Side-chain choices in a minibinder for a helix-turn-helix protein

A surface that mixes methionines, leucines and aromatic rings with charged side chains poses a chemical problem: a binder must cover the oily parts without stranding the charges away from water. Such a site, on a helix-turn-helix domain-containing protein from Alphaproteobacteria, was the target of a 91-residue minibinder. All structures and binding changes described here were predicted by computer, not observed in experiments.

Target sequence: MFSDSLQMMPMMAVMLEEMEDKREAVAARLKRVREILRLEKKEFAERAGLSMQTYGPFEGGTRDLSLQSAKRLRKTYGLSLEFLYFGMTDDLPTRISKEL

Starting binder: SEEAEGELIVPAAELIALKKVLAKHGLELVKTKEENVYELNIDGITVTVYVKPAPGYGPKAKRIILKPIKGTTKKEFDKVLKKFLKLLLEL

Here is the predicted structure of the unmutated complex.
């Protein structure tokens, strides 16, 4: 247990830093897409079948984007998982990709 | 470095389903000596897979983190990530 805890401490510290950066990057991409589409947060969320309680923290950078929510955003707005999670832009609707 | 790429939140039920989807495609999460750490090989490219708790997402939710092993290029790791994400669509 103590040995496992020591191994997990460096991994957890790295994960916490990486999670904050990734969470913030996801939040920024969501906000940018919403701005391109000229939608308020509530409407952007509701069109994808998400409540403001679920969506707000994703754009606010306080919760990691869940796979289920990412799939709904993909279905509704054409936002690929690779864009949402990693910022890859090769597979996006032209309306969005041209303004990023 | 490329080690910070590929972080996802997957519920525990989806983790079980993920293992089934991987098996359907001839892929396997191979256990390592470390608990909750696995290796995954896709198209000859090996990545390390970490399975972590995801508090606040339900009692069964897990975070799945993919990291390249030493010597993996960004291009190789991006290929694995894209293929992995396509498999997640089958969930």
């Amino acid at each position: 247990m103590f040995s496992d805890s020591l191994q997990m401490m460096p991994m957890m510290a790295v994960m916490l830093e990486e999670m904050e950066d990734k969470r913030e990057a996801v939040a920024a991409r969501l906000k940018r897409v919403r701005e391109i589409l000229r939608l308020e947060k509530k409407e952007f969320a509701e069109r994808a079948g998400l409540s403001m309680q679920t969506y707000g923290p994703f754009e606010g950078g306080t919760r990691d984007l869940s796979l289920q929510s990412a799939k709904r955003l993909r279905k509704t707005y054409g936002l690929s998982l690779e864009f949402l999670y990693f910022g890859m832009t090769d597979d996006l609707p032209t309306r969005i990709s041209k303004e990023l | 470095s490329e080690e910070a790429e590929g972080e996802l939140i997957v519920p525990a039920a989806e983790l079980i389903a993920l293992k089934k989807v991987l098996a359907k495609h001839g892929l396997e999460l191979v256990k390592t000596k470390e608990e909750n750490v696995y290796e995954l090989n896709i198209d000859g490219i090996t990545v390390t897979v970490y399975v972590k708790p995801a508090p606040g997402y339900g009692p069964k939710a897990k975070r799945i983190i993919l990291k390249p092993i030493k010597g993996t290029t960004k291009k190789e790791f991006d290929k694995v990530l894209k293929k992995f994400l396509k498999l997640l669509l089958e969930l």

Each mutant was made from the incumbent, the best binder so far, and compared with it.

The first mutant changed isoleucine 16 to glutamate, isoleucine 69 to valine and leucine 81 to isoleucine. It scored above the start and became the incumbent. Where Leu81 had touched only the target's Phe86, Ile81 also reached Met88, plausibly covering that oily patch better. The other two positions made no lasting contact, but the binder shifted, so the credit could not be assigned.

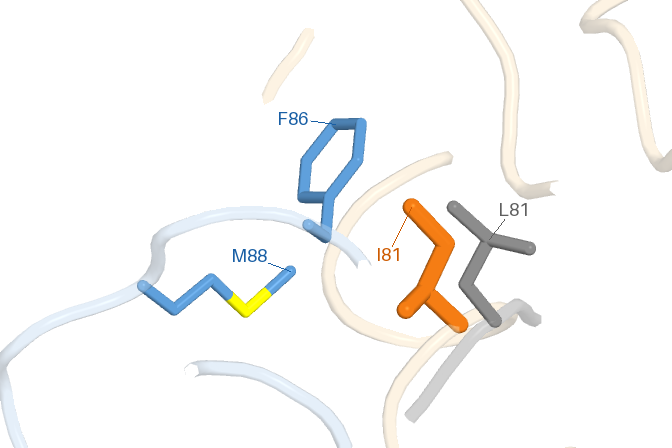
Leucine 81 to isoleucine beside target Phe86 and Met88, with the old side chain gray, the new one orange and target residues blue. These views use one predicted model apiece and draw its polar contacts as dashes; the text follows the consensus of the predictions, so the two can differ.

Isoleucine 9 to arginine, lysine 52 to glycine and isoleucine 81 to serine together scored far below the incumbent. Arg9 traded packing against target Met19 and Lys22 for a salt bridge to Asp64, while Gly52 lost target Met19 and Ser81 lost Met88. One ion pair apparently could not repay so much lost packing.

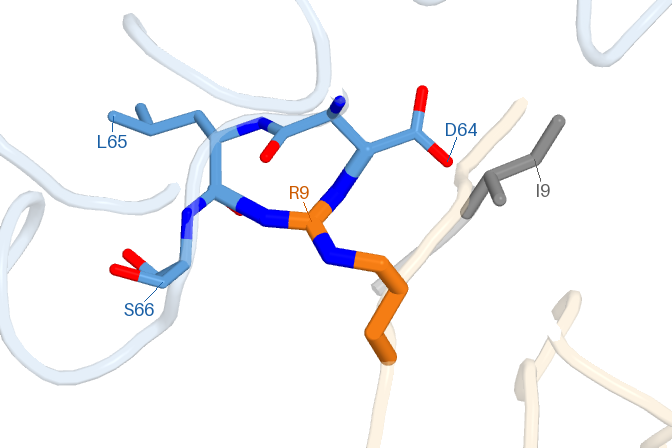
Isoleucine 9 to arginine near target Asp64, Leu65 and Ser66, with the old binder overlaid on the new pose.

A mutant combining isoleucine 9 to leucine, valine 10 to isoleucine and proline 11 to valine scored above the incumbent and replaced it. Leu9 kept target Met19 and exchanged Lys22 for Asp64, while Ile10 stayed on target Tyr85. Val11 left that ring but formed a backbone hydrogen bond with target Leu67, which may have anchored the binder's first strand.

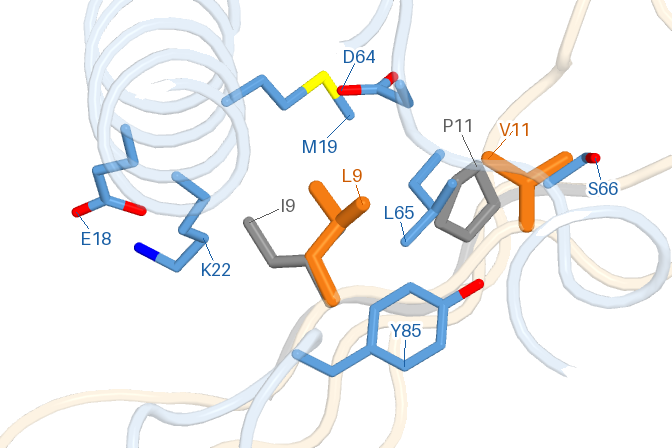
Proline 11 to valine and isoleucine 9 to leucine among target Met19, Lys22, Asp64 and Tyr85.

Next came isoleucine 10 to lysine, tyrosine 57 to phenylalanine and leucine 85 to tyrosine, which scored far below the incumbent. In a shifted pose, Lys10 only grazed target Tyr85, which the binder's new tyrosine now touched. Phe57, lacking a hydroxyl, lost the hydrogen bond to the backbone of target Asp64. Any of the three could have been costly.

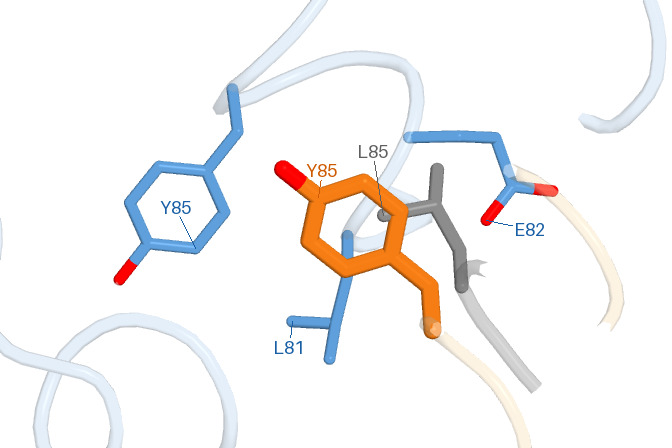
Leucine 85 to tyrosine beside target Leu81, Glu82 and Tyr85.

Changing glutamate 7 to aspartate, leucine 8 to phenylalanine and arginine 63 to proline scored about level with the incumbent, which stayed. Asp7 paired with target Lys22, and position 8 moved from target Tyr85 to Glu18, Met19 and Lys22. Pro63 gave up Met19 packing and a salt bridge to target Asp64, but also escaped the like charge of target Arg23. Gains and losses seemingly cancelled.

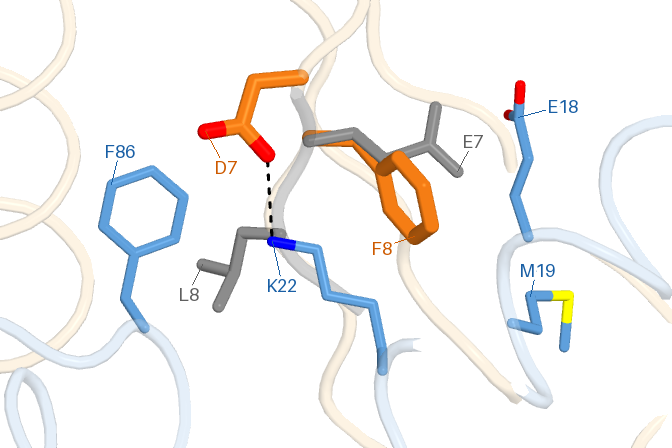
Leucine 8 to phenylalanine and glutamate 7 to aspartate near target Glu18, Met19, Lys22 and Phe86, with the old binder superimposed.

Leucine 9 to glutamate, isoleucine 10 to glutamate and tyrosine 57 to aspartate scored roughly even with the incumbent and were not kept. The glutamates abandoned packing on target Met19, Asp64 and Tyr85, while Asp57 found a salt bridge to target Arg23. Because the binder sat differently, this said little about tolerance for charge in the original pose.

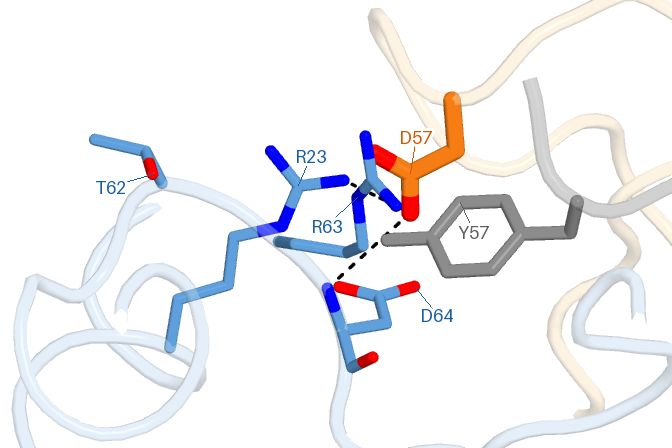
Tyrosine 57 to aspartate near target Arg23, Arg63 and Asp64, with the old binder superimposed.

On its own, isoleucine 10 to valine scored above the incumbent, so the starting residue was restored. Valine held target Tyr85 and added Leu67. Both side chains are branched in a way that suits a strand, but the smaller one probably fitted better between these neighbors.

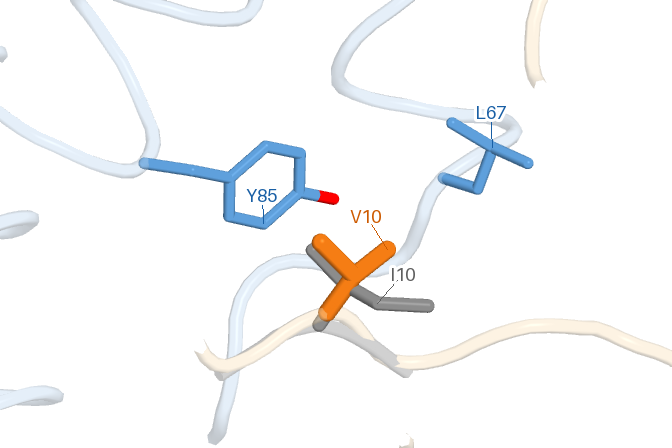
Isoleucine 10 to valine beside target Leu67 and Tyr85.

With leucine 8 to tyrosine, tyrosine 57 to phenylalanine and leucine 91 to phenylalanine, the mutant scored far below the incumbent. The leucines had rested on target Tyr85 and Leu67, and Tyr57 had hydrogen-bonded to target Arg63 and Asp64. The mutant could not be placed reliably, leaving the cause unresolved.

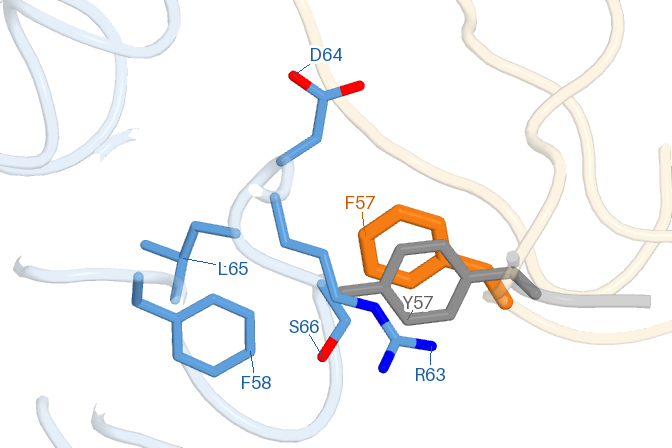
Tyrosine 57 to phenylalanine, overlaid on the earlier pose near target Arg63, Asp64 and Ser66.

Glutamate 7 to glutamine, leucine 8 to aspartate and isoleucine 65 to leucine scored below the incumbent. Neutral Gln7 lost the salt bridge to target Lys22, and Asp8 lay against that lysine instead of target Tyr85. Leu65 still met target Met19, making the first two substitutions the likelier causes.

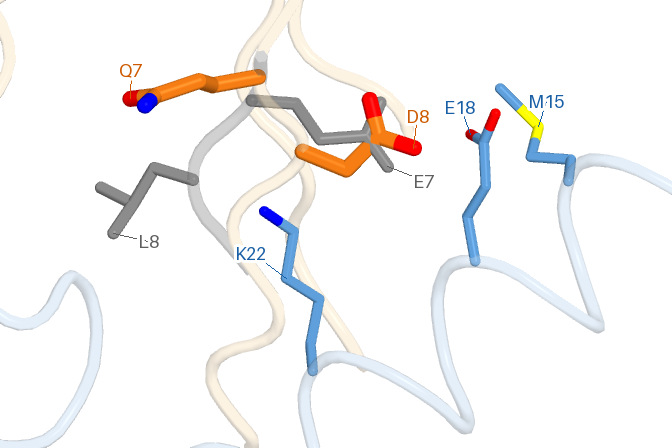
Leucine 8 to aspartate and glutamate 7 to glutamine near target Met15, Glu18 and Lys22, with the old binder superimposed.

Another mutant carried valine 10 to phenylalanine, lysine 82 to methionine and leucine 85 to histidine, and scored far below the incumbent. No dependable pose emerged. A ring may have been too large for valine's place by target Leu67 and Tyr85, and methionine could not reproduce lysine's salt bridge to target Asp90.

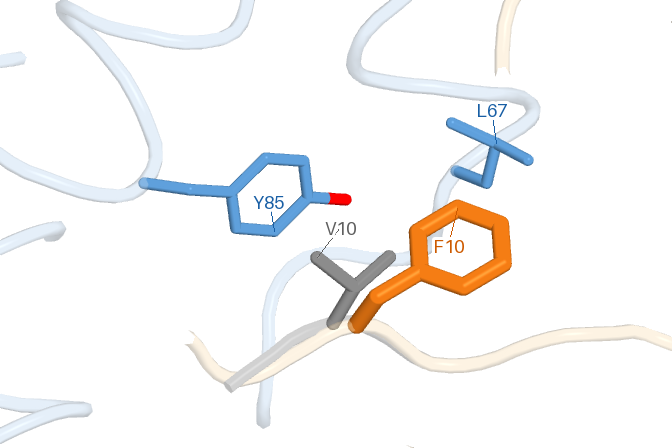
Valine 10 to phenylalanine, overlaid on the earlier pose beside target Leu67 and Tyr85.

The combination of glutamate 7 to leucine, leucine 8 to phenylalanine and aspartate 78 to methionine scored far below the incumbent. Leu7 and Met78 both gained target Phe86, but the salt bridge to target Lys22 vanished and Phe8 again left Tyr85. Hydrogen bonds to target Arg63 also disappeared. Extra oily contact apparently did not compensate.

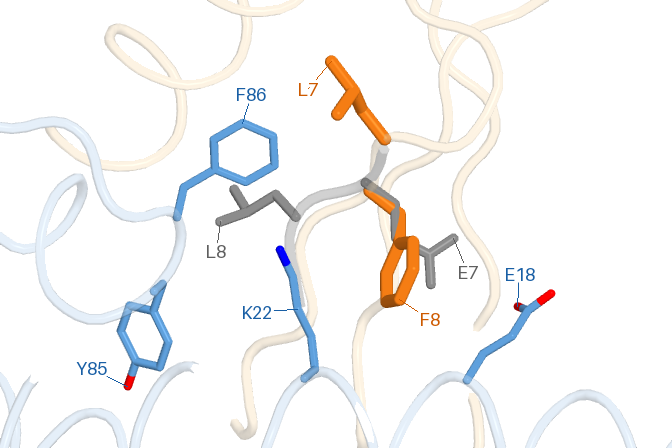
Leucine 8 to phenylalanine and glutamate 7 to leucine among target Glu18, Lys22, Tyr85 and Phe86.

Aspartate 78 to valine, isoleucine 81 to valine and leucine 85 to tryptophan, all on the binder's second helix, scored far below the incumbent. The original residues had covered target Leu81, Glu82, Phe86 and Met88. Tryptophan may have crowded this face, though there was no trustworthy pose to show it.

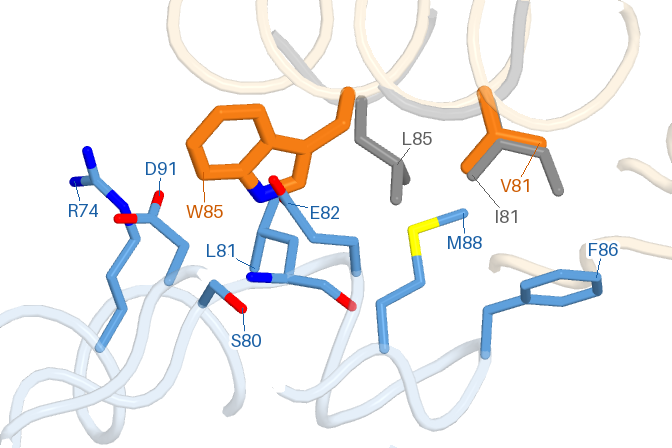
Leucine 85 to tryptophan and isoleucine 81 to valine, overlaid on the earlier pose near target Leu81, Glu82, Phe86 and Met88.

When glutamate 5 to phenylalanine joined leucine 9 to histidine and phenylalanine 77 to methionine, the result scored far below the incumbent. Phe5 found no stable partner, His9 touched target Lys22 instead of Met19, and Met77 lost target Phe86. Losing two nonpolar contacts was a plausible explanation.

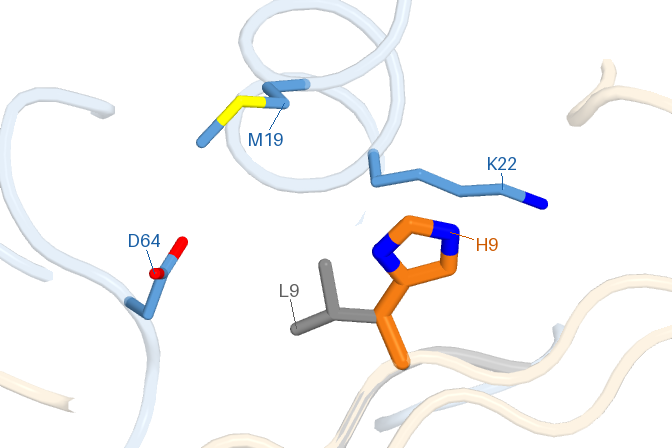
Leucine 9 to histidine near target Met19, Lys22 and Asp64.

Tested alone, leucine 85 to tyrosine scored far below the incumbent. The ring kept target Leu81 and Glu82 and added Tyr85, while binder Lys52 lost target Met19. These contacts hardly explained so large a drop, though a bulkier, more polar residue may have seated the helix less well.

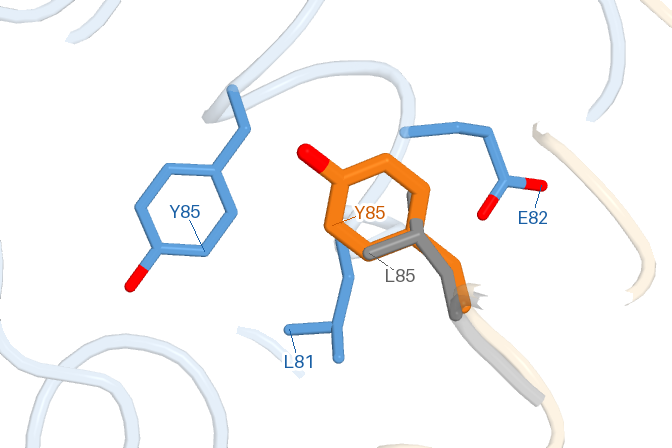
Leucine 85 to tyrosine against target Leu81, Glu82 and Tyr85.

Valine 11 to proline, alanine 12 to isoleucine and glycine 56 to glutamate scored above the incumbent and were carried forward. Pro11 kept target Asp64 and the backbone bond to Leu67 while adding Leu65 and Ser66. Ile12 reached target Leu67, where alanine had made no steady contact. This packing may have outweighed Glu56 losing a backbone bond to target Arg63 and approaching the like charge of Asp64.

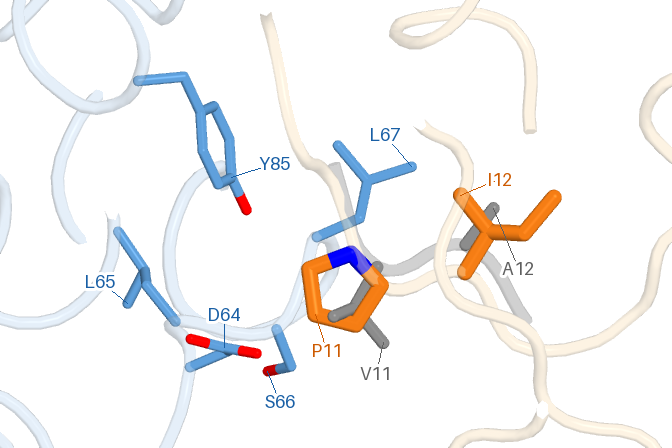
Valine 11 to proline and alanine 12 to isoleucine along target Asp64, Leu65, Ser66 and Leu67.

A mutant with glutamate 7 to lysine, leucine 85 to asparagine and leucine 91 to tyrosine scored far below the incumbent. Lys7 turned repulsion from target Glu18 into a salt bridge, and Asn85 and Tyr91 kept their predecessors' partners. Placing polar asparagine against target Leu81 may have hurt, as may the packing lost at binder positions 9 to 11.

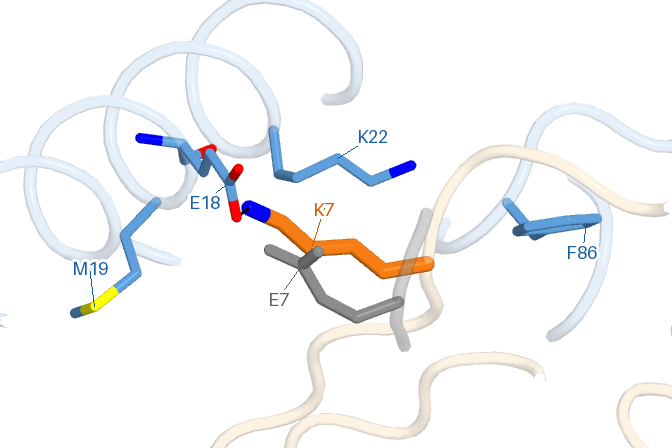
Glutamate 7 to lysine near target Glu18, Met19 and Lys22.

The best design was therefore the mutant that introduced Ile12 and Glu56, also differing from the start by Glu16, Val69 and Ile81. In predicted binding it scored far above the starting binder.

Final binder: SEEAEGELLVPIAELEALKKVLAKHGLELVKTKEENVYELNIDGITVTVYVKPAPEYGPKAKRIILKPVKGTTKKEFDKVIKKFLKLLLEL

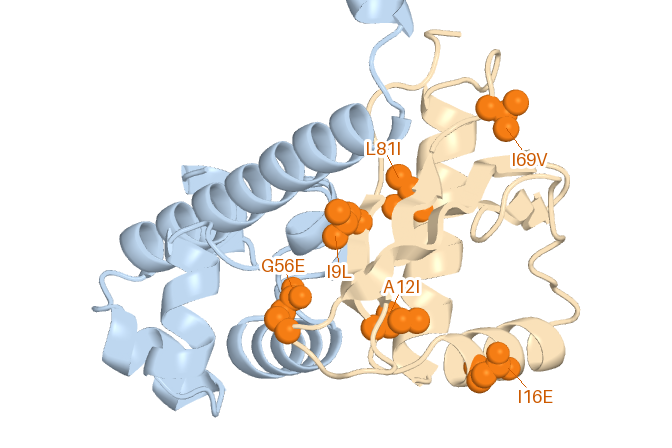
The final complex, with the target pale blue, the binder pale orange and side chains that differ from the start as orange spheres.

The predictions favored a nonpolar first strand in the binder: Leu8 on target Tyr85, Leu9 on Met19, a compact Val10 between Leu67 and Tyr85, and Pro11 and Ile12 along target residues 64 to 67. On the second helix, they favored Phe77 and Ile81 over the target's Phe86 and Met88 patch, with Leu85 against target Leu81. The best design also retained polar links from Glu7, Tyr57 and Lys82 to target Lys22, Asp64 and Asp90, respectively.

Only the preferences for valine over isoleucine at position 10 and leucine over tyrosine at position 85 were isolated by single substitutions. With that caution, the predictions argued against aromatic or polar residues at binder position 85, extra bulk at position 10, and trading the strand's nonpolar packing for charge.